# Design review of a minibinder against FliW

The target was flagellar assembly factor FliW from Campylobacter fetus subsp. fetus.

Target sequence: MTFSVKSPILGFEGIKNVEITKIDDFFVKMQDKDGDTSFTMINPYSLRNYEFDIPTYYQDLMQISDKSELQVYNMLVISSPIEESSVNFMAPIVCNTTNMTLSQVILDPVNYPQYSQAEKISTLLKKK

Starting binder: MPESELERVADSLREIIRSDLELVLENPDYRLYALMEDGSRRELRKNDDGSFSLDGEPVVSPDDVDNFPDDLTKLAVVYER

Every structure and binding outcome described here was predicted by computation, and none was measured.

## Helix 1 and the loop facing target S80

The first mutant combined R41T in binder strand 2 with D66N in a loop, and it ranked level with the starting design, which remained the incumbent. T41 lost the arginine's contact with target F12. D66 had hydrogen bonded to target S80 and I82, whereas N66 only grazed that stretch. Removing a negative charge near target E83 may have offset these losses.

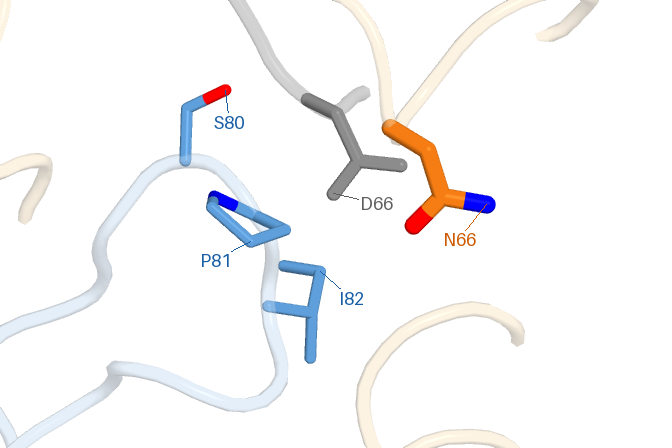
D66N beside target S80, P81 and I82, with the old side chain gray, the new one orange and target residues blue. In every panel, a dashed line is a polar contact in that particular model; only those that persist from model to model count as bonds in the text.

I16W, in helix 1, was predicted to impair binding severely. The isoleucine had nestled against target I23, F27 and T40, and with tryptophan the binder could not be placed reliably. The indole was probably too bulky for this patch.

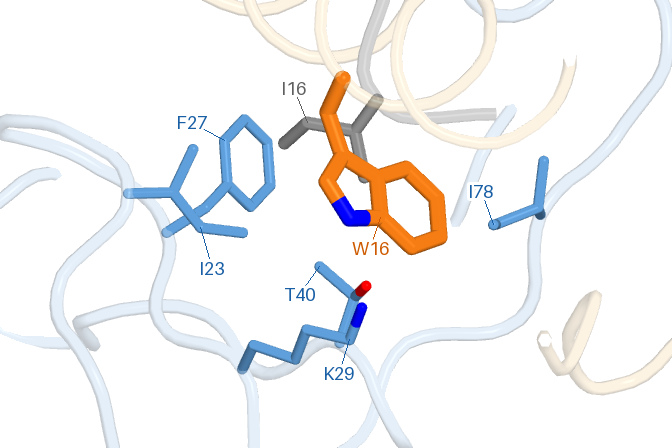
I16W with target I23, F27, K29, T40 and I78.

Earlier in the helix, L6V left the modelled interaction about as strong as before. Valine kept leucine's contacts with target S122 and L125 and added E83, so a shorter hydrophobic side chain seemed sufficient.

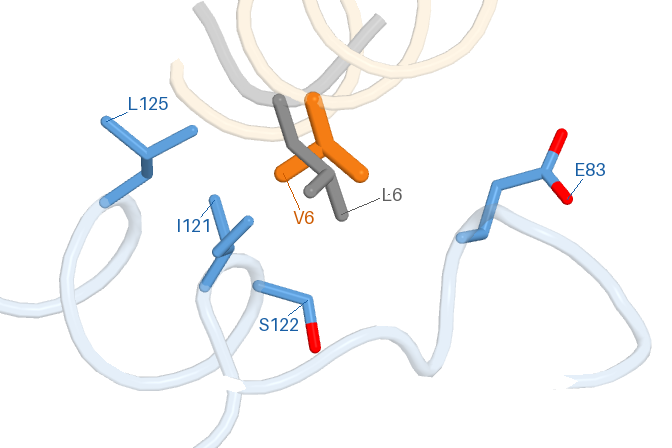
L6V with target E83, I121, S122 and L125.

The loop replacement D63E made no appreciable difference to the ranking. Neither acid made a lasting contact with FliW, so the extra methylene had little to act on.

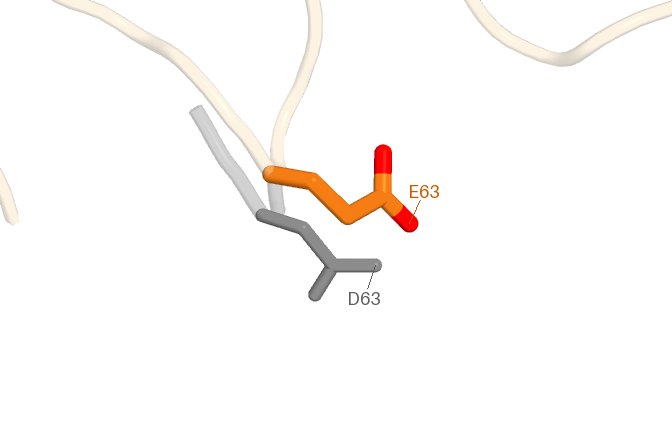
D63E, with no target residue near enough to draw.

With L6N in helix 1, the binder was predicted to bind about as tightly as the incumbent. Asparagine held on to target L125 but lost S122, while binder M1 gained contacts nearby. Position 6 thus tolerated a polar side chain too.

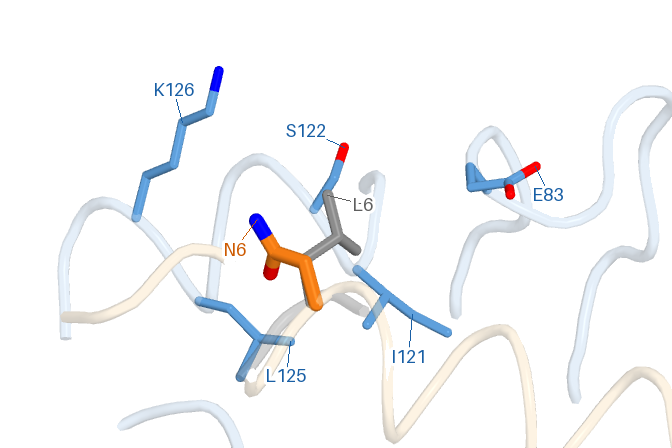
L6N among target E83, I121, S122, L125 and K126.

F68W, in the loop, had essentially no effect on predicted binding. Tryptophan lay against target I78, as phenylalanine had, and also reached S80. Meanwhile binder D66 slipped off target P81, and the larger ring brought no net benefit.

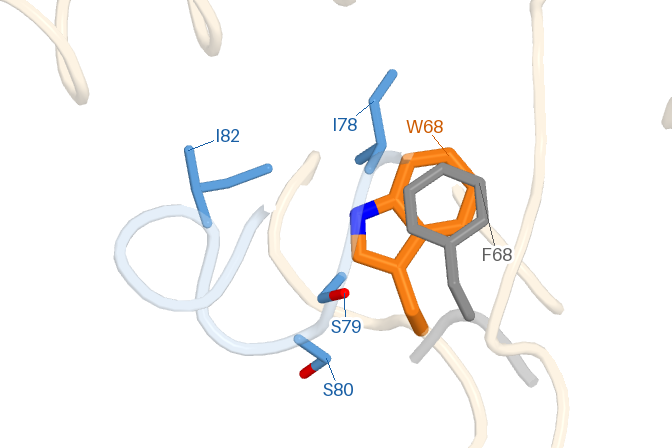
F68W beside target I78, S79, S80 and I82.

## Strand 6 and its surroundings

A mutant pairing I16L in helix 1 with T73K in strand 6 ranked far lower. Leucine met the same target residues as isoleucine: I23, F27 and T40. Threonine had only skimmed target V77 and I78, while lysine rested against S79 and formed backbone hydrogen bonds with it. These contacts did not explain the drop, and neither replacement was tested alone.

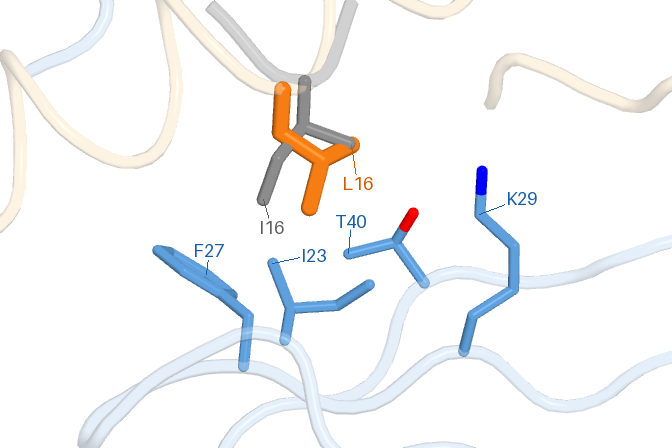
I16L with target I23, F27, K29 and T40.

I17Y in helix 1 and A76L in strand 6 together left the ranking about where it was. Tyrosine preserved isoleucine's contact with target I78. Leucine reached target F12 and T37, where alanine had had no stable partner, but binder E5 lost its hold on target L125 and K128. Gains and losses may have cancelled.

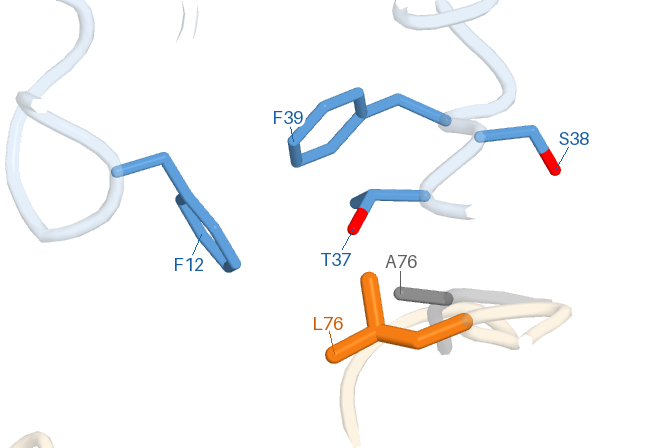
A76L near target F12, T37, S38 and F39.

The modelled interaction got stronger with K74M in strand 6, and this mutant became the incumbent. Lysine had made no persistent contact, whereas M74 formed a main-chain hydrogen bond with the backbone of target I78. Since that bond does not involve the side chain, the effect was probably indirect: an uncharged residue may have let the strand settle against a largely hydrophobic surface.

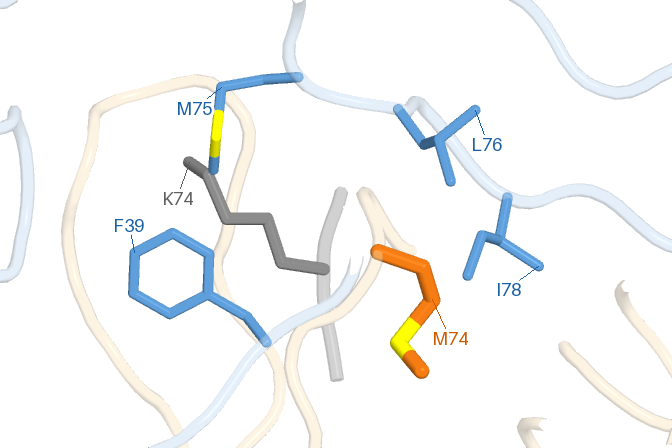
K74M with target F39, M75, L76 and I78.

On that background, Y33I in strand 1 plus M74F ranked about the same. Position 33 stayed out of the interface. F74 retained the backbone bond and also leaned on target I78, while binder F68 lost its contact there. This fitted a preference for a hydrophobic residue at 74, and methionine was carried forward.

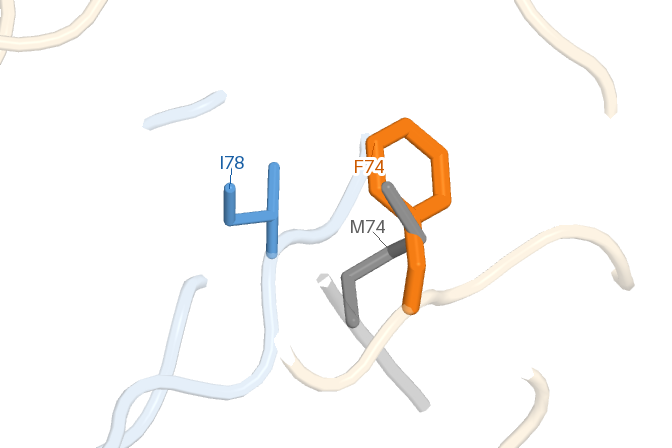
M74F beside target I78.

At the binder's C terminus, R81Y was predicted neither to improve nor to impair binding. Arginine's salt bridge with target D36 disappeared, and tyrosine found no regular partner. Either the bridge mattered little, or new backbone bonds from binder N67 and L72 compensated.

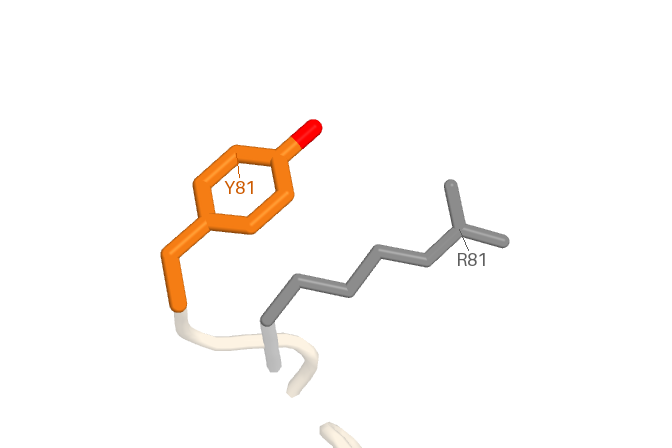
R81Y, with the old binder superposed on the new pose and no target residue near enough to draw.

## Around target I82, E83 and L125

The loop mutant D66L was predicted to bind more weakly. Leucine kept the backbone bond to target S80 and lay against S79 and S80, but gave up aspartate's contacts with P81 and I82, including a hydrogen bond to the I82 backbone. The earlier mutant containing D66N had loosened these contacts without penalty, so the cost may have come from putting a nonpolar group beside polar backbone atoms.

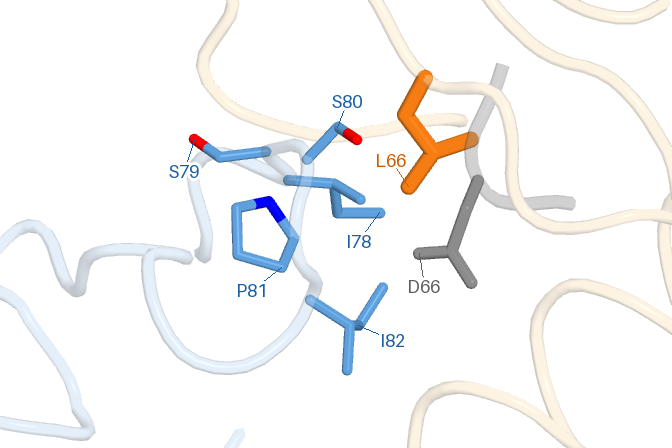
D66L along target residues I78 to I82.

E5L, near the start of helix 1, ranked alongside the incumbent. Leucine retained glutamate's contacts with target F26 and L125 and replaced the K128 salt bridge with simple packing. The charge therefore appeared dispensable.

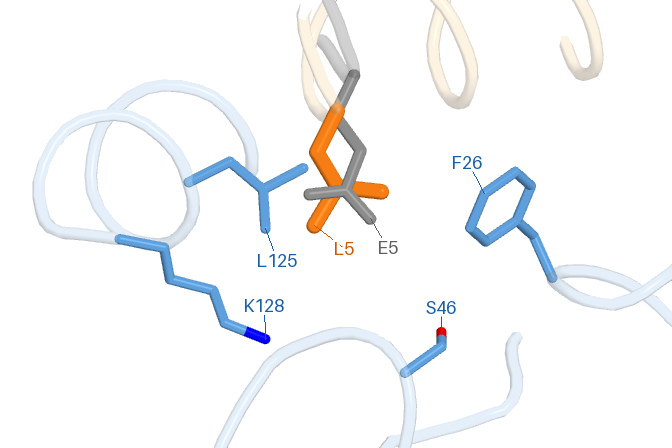
E5L with target F26, S46, L125 and K128.

Further along the helix, A10K made the modelled interaction weaker. Alanine had sat against target E83, and lysine touched both I82 and E83 and formed a salt bridge with the latter. However, binder R14 lost its own bridge to E83, suggesting that the new charge merely displaced a better-placed one.

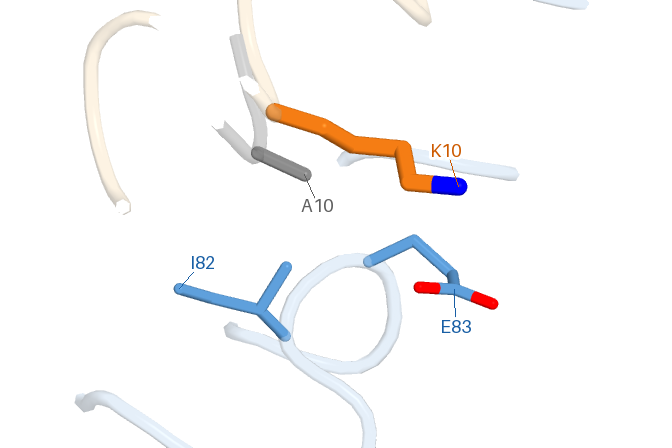
A10K beside target I82 and E83.

## The C-terminal segment near target T37

A76Q in strand 6, combined with R81K at the terminus, was predicted to improve binding, and both replacements entered the incumbent. Alanine had only brushed target F39, whereas glutamine rested on T37. Lysine lost the salt bridge to target D36 and scarcely reached D34. Helix 1 also gained contacts with target L76, I121 and L125 while losing those with T40 and I78.

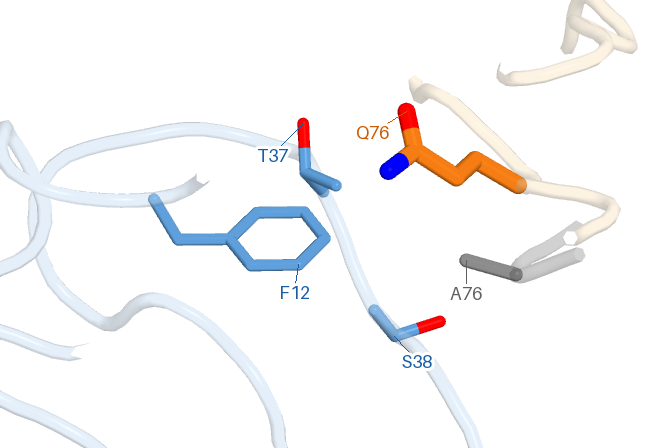
A76Q near target F12, T37 and S38, with the old binder superposed on the new pose.

The reversion K81R left predicted binding essentially unchanged, so K81 stayed. The restored arginine did not recover its bridge to target D36 or engage anything else. This pointed to Q76 as the likelier source of the preceding gain. Leucine at 76 had also reached target T37 without benefit, so glutamine's polarity may matter, although that mutant differed elsewhere too.

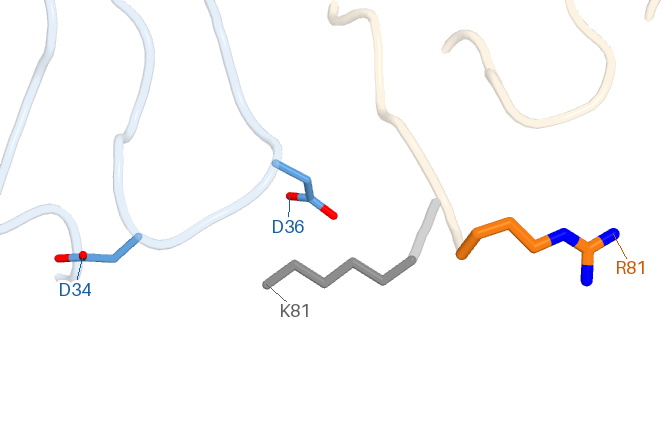
K81R with target D34 and D36.

## The loop and strand along target V77 to I82

With F68L in the loop, the binder was predicted to bind more tightly, and it became the incumbent. Leucine kept the contact with target I78 and the backbone bond to S80, but shed the ring's packing against S80. Binder V65 gained a backbone bond to target S80 as D66 lost one, and also met target I82. Given that tryptophan had not helped, the smaller side chain may have let the loop seat better.

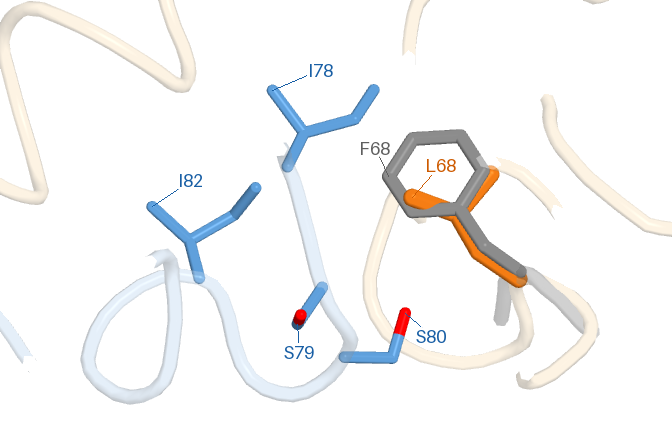
F68L beside target I78, S79, S80 and I82.

L72G in the loop and T73W in strand 6 together made the modelled interaction much weaker. Glycine lost leucine's packing against target I78. Tryptophan maintained the backbone bond to I78 that threonine had by then acquired, but lost the contact with target V77. Binder V65 also let go of target S80 and I82. Lost hydrophobic surface, added flexibility and tryptophan's bulk could each have contributed.

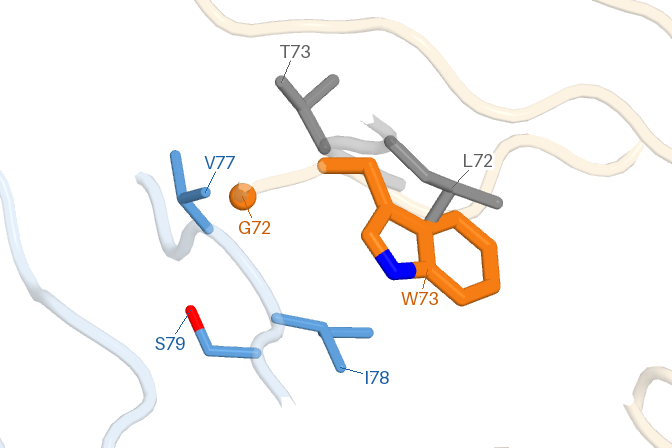
T73W and L72G with target V77, I78 and S79.

The single replacement T73G ranked lower than the incumbent. Glycine lost both the packing against target V77 and the backbone bond to I78, leaving only glancing contacts. Threonine's branched side chain favors an extended strand, so it may have held the backbone in position for pairing.

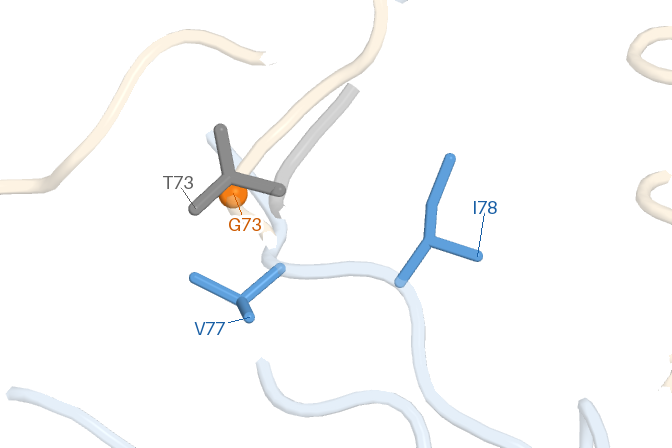
T73G beside target V77 and I78.

## The interface as a whole

The best design carried F68L, K74M, A76Q and R81K. It ranked far higher than the starting design, and its interface was predicted with confidence. In this model binder T73 made the backbone bond to target I78, while M74 lay against target F12 and F39.

Final binder: MPESELERVADSLREIIRSDLELVLENPDYRLYALMEDGSRRELRKNDDGSFSLDGEPVVSPDDVDNLPDDLTMLQVVYEK

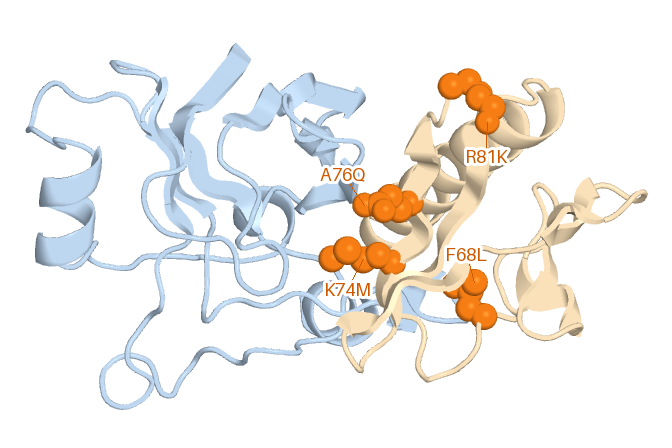
The final complex, with the target pale blue, the binder pale orange and the changed side chains as orange spheres.

The predictions favored a binder that engaged FliW in two ways. First, helix 1 laid hydrophobic V9, L13 and I16 over target I23, F26, F27, L76, I82, I121 and L125. Around them, binder S12, R14 and D20 paired with target D24, E83 and K29, respectively, although these three were never varied. Binder positions 5 and 6 were tolerant, while alanine at 10 and isoleucine at 16 were best left alone.

Second, the loop and strand 6 followed target V77 to I82 through backbone hydrogen bonds and aliphatic packing. Here the models favored a polar residue at binder position 66, leucine at 68, threonine at 73, a hydrophobic residue at 74, and probably leucine at 72 and glutamine at 76. Positions 63 and 81 mattered little.

On these predictions, the choices to avoid were tryptophan at 16, lysine at 10, leucine at 66 and glycine at 73, along with the pairs I16L with T73K and L72G with T73W.